# Side-chain replacements in a nanobody against a Lysobacter DUF4189 protein

A phenylalanine in a loop, next to a helix lined with valine, isoleucine and threonine, was the landmark of this site on the DUF4189 domain-containing protein from Lysobacter. All structures and binding outcomes here were predicted by computation, and none was measured in an assay.

Target: MKHLSKRSALAPLLLAAALFAPAASAEPHTNFVYGSGAWADETTATVIAINQAITVCQQSGGSVLFGYTVVARQFIHPNWGITVAIRCQYP

Starting nanobody: QLQLVESGGGLVQAGGSMRLSCAASRNIITYLVGWHRQAPGKQRELVAKILVELTKYADSVKGRFTISRDNTKNTVYLQMNSLKVEDTAVYYCAAEKVLSDDLYWGQGTQVTVSS

The predicted pose of the binder on its target:
Amino acid sequence: MKHLSKRSALAPLLLAAALFAPAASAEPHTNFVYGSGAWADETTATVIAINQAITVCQQSGGSVLFGYTVVARQFIHPNWGITVAIRCQYP
Amino acid sequence: QLQLVESGGGLVQAGGSMRLSCAASRNIITYLVGWHRQAPGKQRELVAKILVELTKYADSVKGRFTISRDNTKNTVYLQMNSLKVEDTAVYYCAAEKVLSDDLYWGQGTQVTVSS
């Protein structure tokens, strides 16, 4: 009991941790990806930013979870500068 | 503030086609716009959605329905082909602006597919 339970318990725990770690990494995961746009019209700058973020997600092998958040918004004459974040899901 | 008006519904034979329109009271190009439907006794379900140029469809309508937009008319369309009796429902347009928690709904348009 003493020698076997000390080392055998650690060995099964290490094996179980390894099995759980691959299973945990197999689940889908989500990251934010960002896109930026600049244009005289704020709506157009936002569309450019959204399209860039979608492209970044798709080219990195992810799928866009619909929706976006404006994370930076400023007017620097003569343009609006918009940065958006989207959620990008990876297998 | 934002008003959505659906049109284009009616009665159609199975196998037929119909196009729905969702006219918005102002520019909605940055909105997440979707078509939803509710059949009698069922829960409202998403049919199709569009964000800028990105589209997604429910599995039950993939290949038969197409969502599109005309930004010069502030209008989003749902082209429905190869209609089935199970497509019978009230169809609603919804628009969501992500910068706010606002979700806007039209009053719906009835689509009835007869065999």

Numbering runs sequentially along each chain and follows no antibody scheme. The phenylalanine, target F66, was initially surrounded by binder L32 from CDR1 and K49, L51, L54 and K56 from CDR2. Each variant was built on the best design so far, called the parent, and ranked against it.

## 1. L51V/K56Y

In CDR2, L51 lay against target I50, F66 and Y68, and K56 against F66. The predicted outcome was a loss of affinity. The variant could not be placed reliably on the target, so the shorter valine and the bulkier tyrosine both remained suspects.

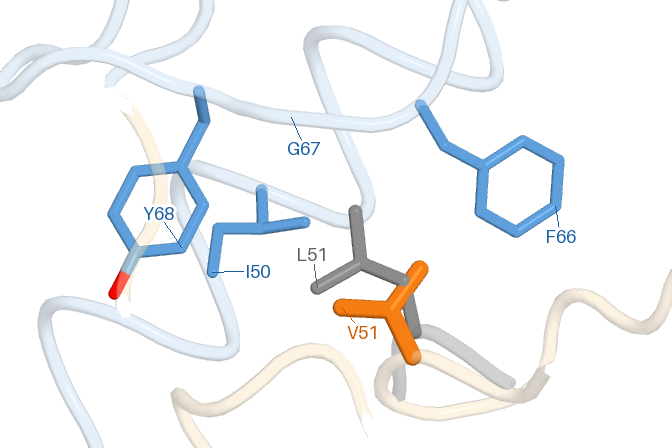
L51V beside target I50, F66, G67 and Y68, with the old side chain gray, the new one orange and target residues blue. Dashes in these pictures mark polar contacts in a single prediction; some don't hold up in repeat predictions, and the text doesn't count them.

## 2. L54I/L99F

Binder L54 in CDR2 touched target I54, V64 and F66, while L99 in CDR3 had no steady partner. The pair was a predicted loss for binding. No dependable pose emerged. Branching nearer the backbone may have spoiled the fit at binder position 54, though the added ring could also have been responsible.

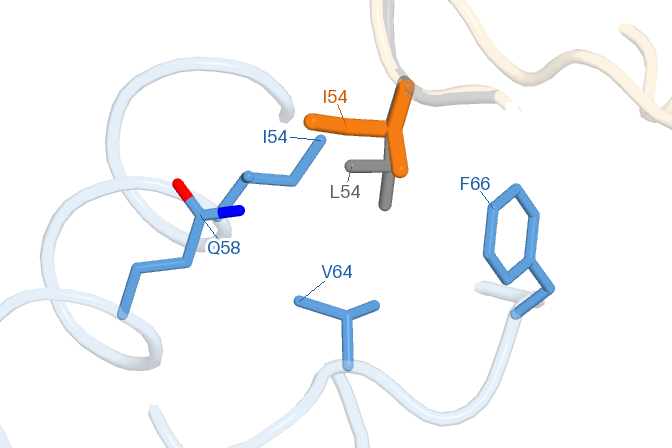
Binder L54I near target I54, Q58, V64 and F66.

## 3. T30I/V98L

T30 in CDR1 rested on target T46 and made a backbone hydrogen bond to Y68, and V98 in CDR3 met target G67 and Y68. Relative to the parent, computed affinity was lowered. Both side chains grew, making crowding plausible, but the modelled complex was too uncertain to confirm it.

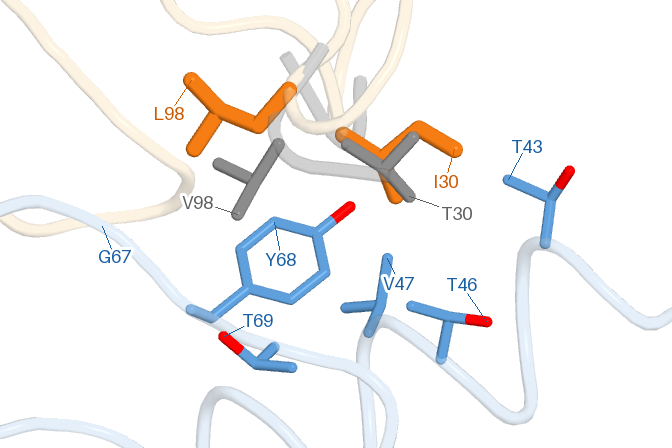
T30I/V98L with target T43, T46, V47, G67 and Y68.

## 4. K49L/E53H

Of these CDR2 residues, K49 leaned on target F66 and E53 made no consistent contact. The prediction was a loss of affinity, with no clear binding arrangement. Lysine can lay its methylenes along an aromatic ring while keeping its charge in water, which leucine cannot copy, although E53H may have contributed too.

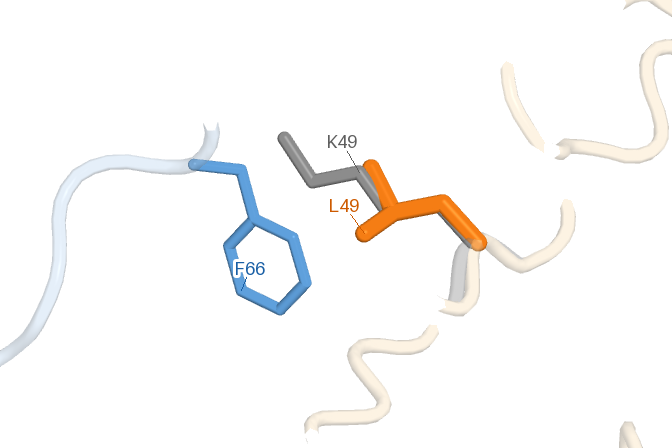
K49L beside target F66.

## 5. V52L/L99G

V52 in CDR2 sat on I50 of the target helix, while binder L99 had no regular contact. V52L/L99G was a loss for modelled binding. Its placement was unresolved, leaving no contacts to distinguish excess bulk at position 52 from a CDR3 loosened by glycine.

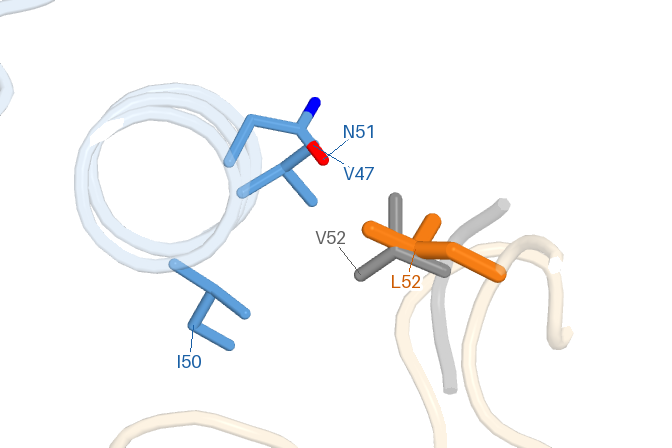
V52L near target V47, I50 and N51.

## 6. K49Y

This single replacement exchanged a CDR2 lysine lying against target F66 for an aromatic residue. Compared with the parent, expected affinity fell. No trustworthy pose was found. Taken with K49L/E53H, this suggested that the position needed lysine's flexibility or charge more than extra hydrophobic surface.

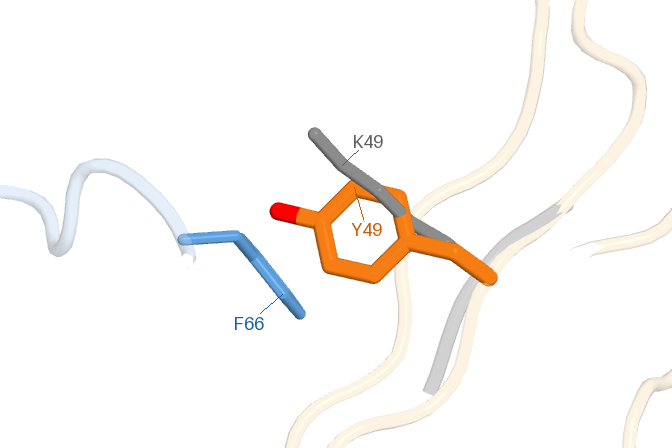
K49Y beside target F66.

## 7. I29R

I29 in CDR1 rested against V47 on the target helix. The predicted outcome was a gain of affinity, and I29R was carried forward.

The arginine only grazed V47, and the nanobody shifted. Binder T30 gave up target T46 and its hydrogen bond to Y68, settling on T43 and V47. Binder V52 gained target I54, and V98 left target G67. The benefit probably came from this reseating, since arginine formed no firm contact of its own.

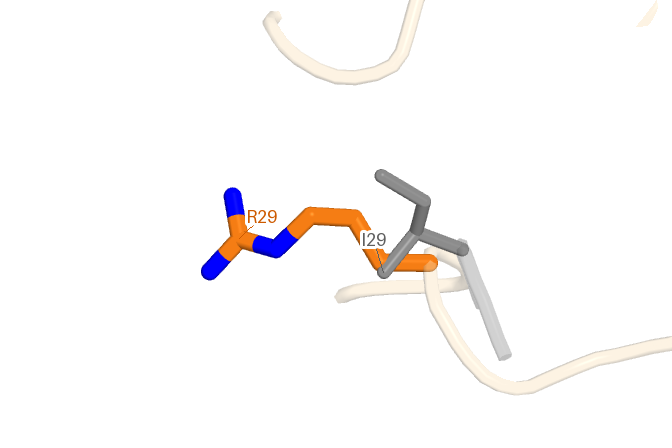
I29R, with no target residue near enough to be drawn.

## 8. K56S

In the new parent, K56 in CDR2 still lay against target F66. K56S was a predicted loss for binding. Serine also reached F66, so the contacts alone did not explain the result. Lysine's longer chain or its positive charge may have suited the ring better.

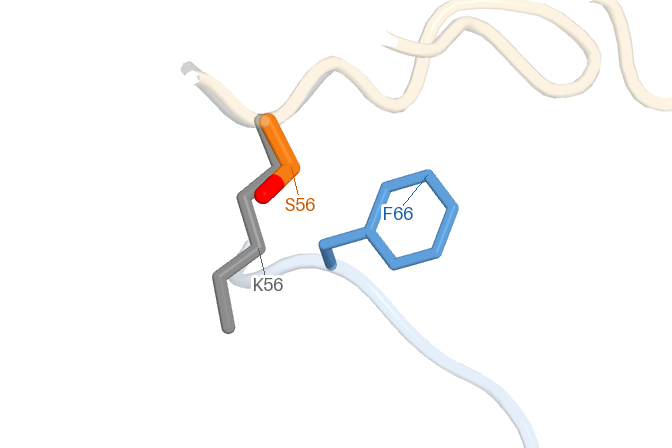
K56S beside target F66.

## 9. K49I/L99T

Binder K49 touched target F66, and L99 in CDR3 now lay on E42 and T43 of the target helix. Relative to the parent, computed affinity dropped sharply. No reliable complex was obtained. The result fitted a preference for lysine at position 49, but shortening L99 could also have removed useful packing.

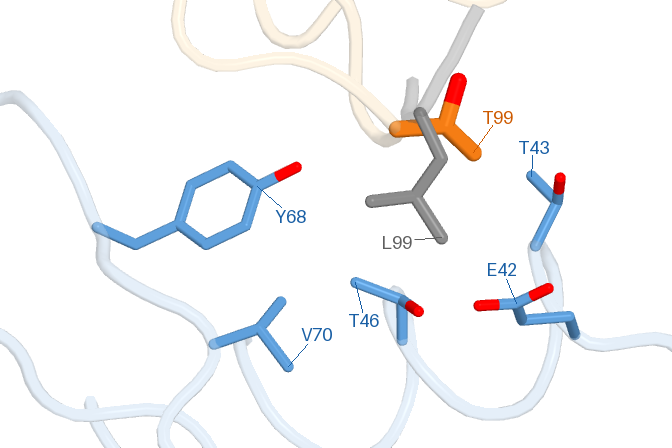
L99T near target E42, T43, T46, Y68 and V70.

## 10. V52Y/V98K

Both binder valines faced the target helix, V52 at I50 and I54, and V98 at T46. The predicted outcome was a large loss of affinity, and the binding geometry became uncertain. A big ring or a buried charge might each have disrupted places that had accommodated a compact, nonpolar side chain.

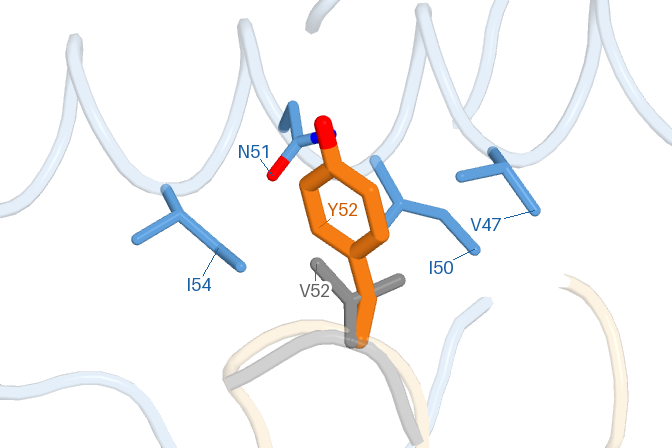
V52Y with target V47, I50, N51 and I54.

## 11. T30Y/T55S

T30 in CDR1 contacted target T43 and V47, while T55 in CDR2 only brushed F66. The pair was a loss for predicted binding.

Y30 met target T43 and T44 but not V47, and S55 stayed marginal. Binder V98 gained a backbone hydrogen bond to target T43, and L99 reached target T46. These additions apparently did not make up for what was lost, perhaps the nonpolar contact with V47.

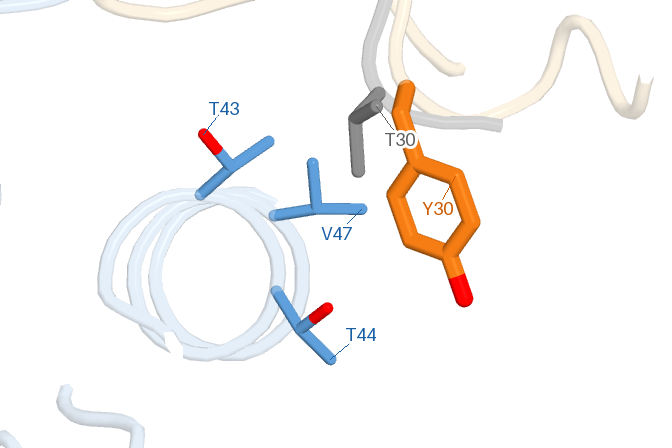
T30Y near target T43, T44 and V47.

## 12. L51Q

L51 in CDR2 bridged the target's aromatic loop residues F66 and Y68. Against the parent, modelled affinity was greatly lowered, and no convincing pose remained. Glutamine is close to leucine in size, so the likely cost was putting a polar amide where the rings favored hydrocarbon.

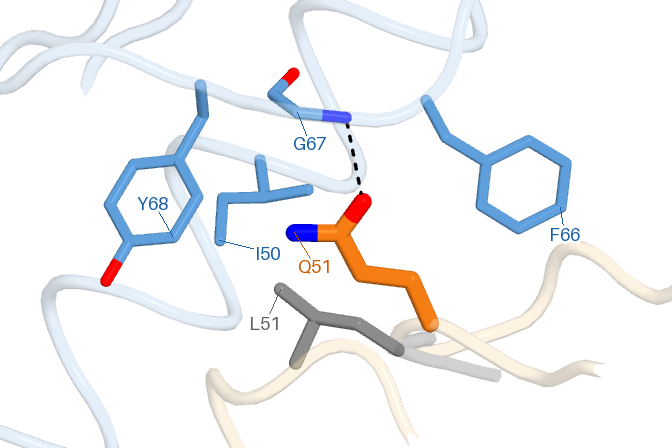
L51Q with target I50, F66, G67 and Y68.

## 13. L51V/K56N

Binder L51 and K56 both touched target F66, with L51 also reaching Y68. The prediction was a large loss of affinity. The variant had no dependable placement, but shortening two neighbors of F66 together plausibly left the ring poorly covered.

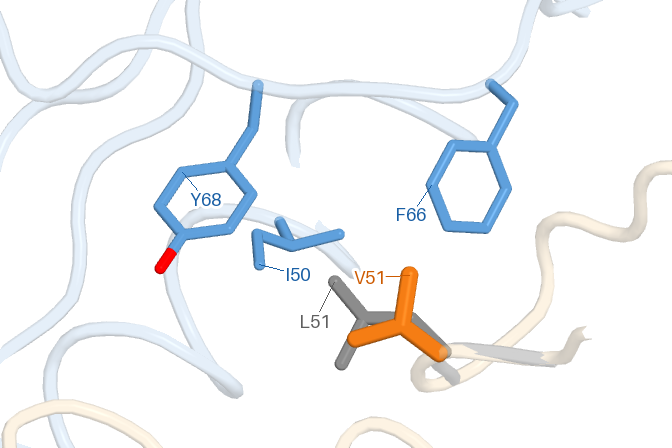
L51V beside target I50, F66 and Y68.

## 14. E53Q/L54M

In CDR2, E53 skimmed target I54 and Q58, while L54 nestled among target I50, I54, V64 and F66. E53Q/L54M was a large predicted gain for binding, and both replacements joined I29R in the parent.

Q53 kept the same faint contacts. M54 held target I54, V64 and F66, and reached G67 in place of I50. Flexible, unbranched methionine may have fitted better between helix and loop, but removing the neighboring negative charge could also have helped, and neither change was tried alone.

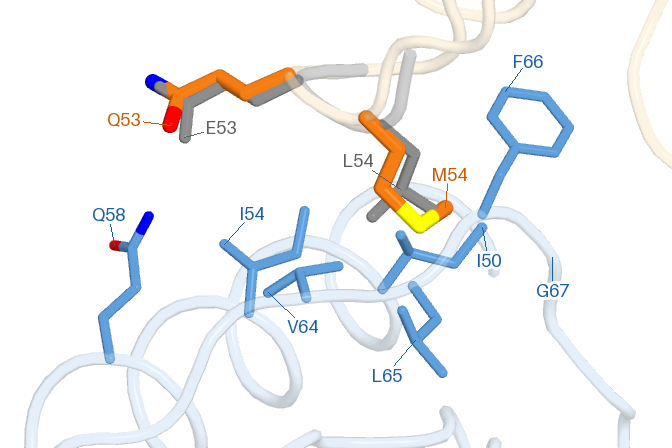
E53Q/L54M with target I50, I54, Q58, V64, F66 and G67.

## 15. T30V/L51V

In this parent, binder T30 touched target V47, and L51 spanned target F66 and Y68. Relative to it, expected affinity was lowered. V30 contacted target T43 and V47, while V51 kept F66 but lost Y68. Insufficient reach at position 51 would fit every variant containing L51V, although that replacement always had a companion.

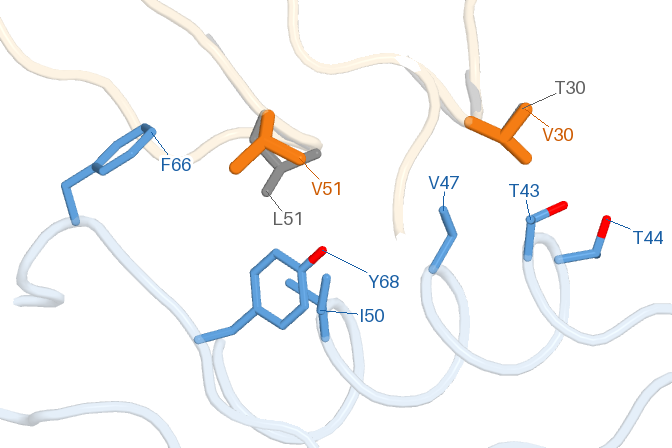
T30V/L51V with target T43, V47, I50, F66 and Y68.

## 16. L32I/V98I

L32 in CDR1 bordered target F66, and V98 in CDR3 sat on target T46. The predicted outcome was a gain of affinity, and both replacements were kept. I32 retained F66, while I98 covered target T43 as well as T46. Its extra carbon may have filled space along the helix, though the reshaped residue 32 could have shared the credit.

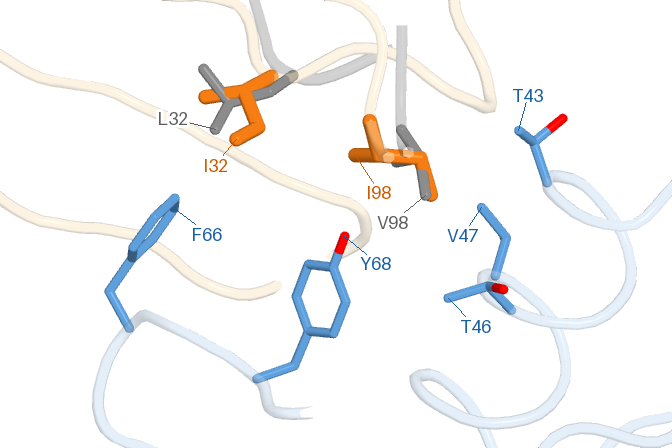
L32I/V98I with target T43, T46, V47, F66 and Y68.

## The best design and what the predictions favored

The best design carried I29R/L32I/E53Q/L54M/V98I. It ranked far above the start in predicted binding, and its interface was modelled with confidence.

Final nanobody: QLQLVESGGGLVQAGGSMRLSCAASRNIRTYIVGWHRQAPGKQRELVAKILVQMTKYADSVKGRFTISRDNTKNTVYLQMNSLKVEDTAVYYCAAEKILSDDLYWGQGTQVTVSS

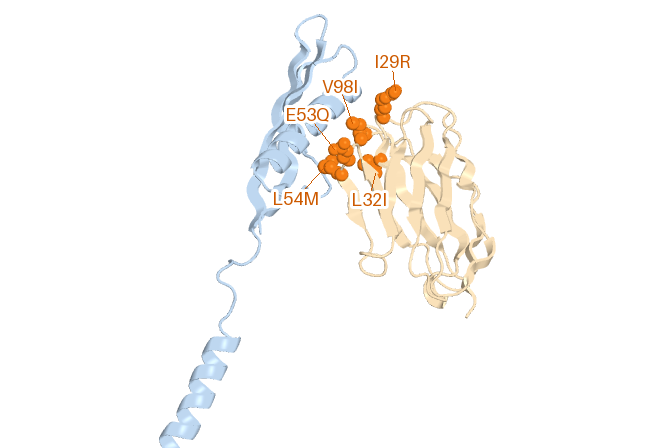
The final complex, with the target pale blue, the binder pale orange and side chains that differ from the start as orange spheres.

The predictions favored surrounding target F66 with aliphatic chains, supplied by binder I32, K49, L51, M54 and K56. Single replacements supported lysine at 49 and 56 and leucine at 51, which also reached target Y68. Between helix and loop, methionine at 54 paired with neutral Q53 was preferred, and in the final model M54 touched target I50, I54, V64, F66 and G67.

Along the target helix, the favored side chains were modest in size and uncharged: binder T30 on T43 and V47, V52 on I50 and I54, I98 on T43 and T46, and L99 on E42 and T43. At binder position 29, arginine was preferred to isoleucine, apparently through its effect on the pose.

The predictions argued against a polar residue at 51, shortening 51 or 56, and replacing K49. Every variant that introduced tyrosine or phenylalanine also ranked lower, although only K49Y tested such a ring on its own.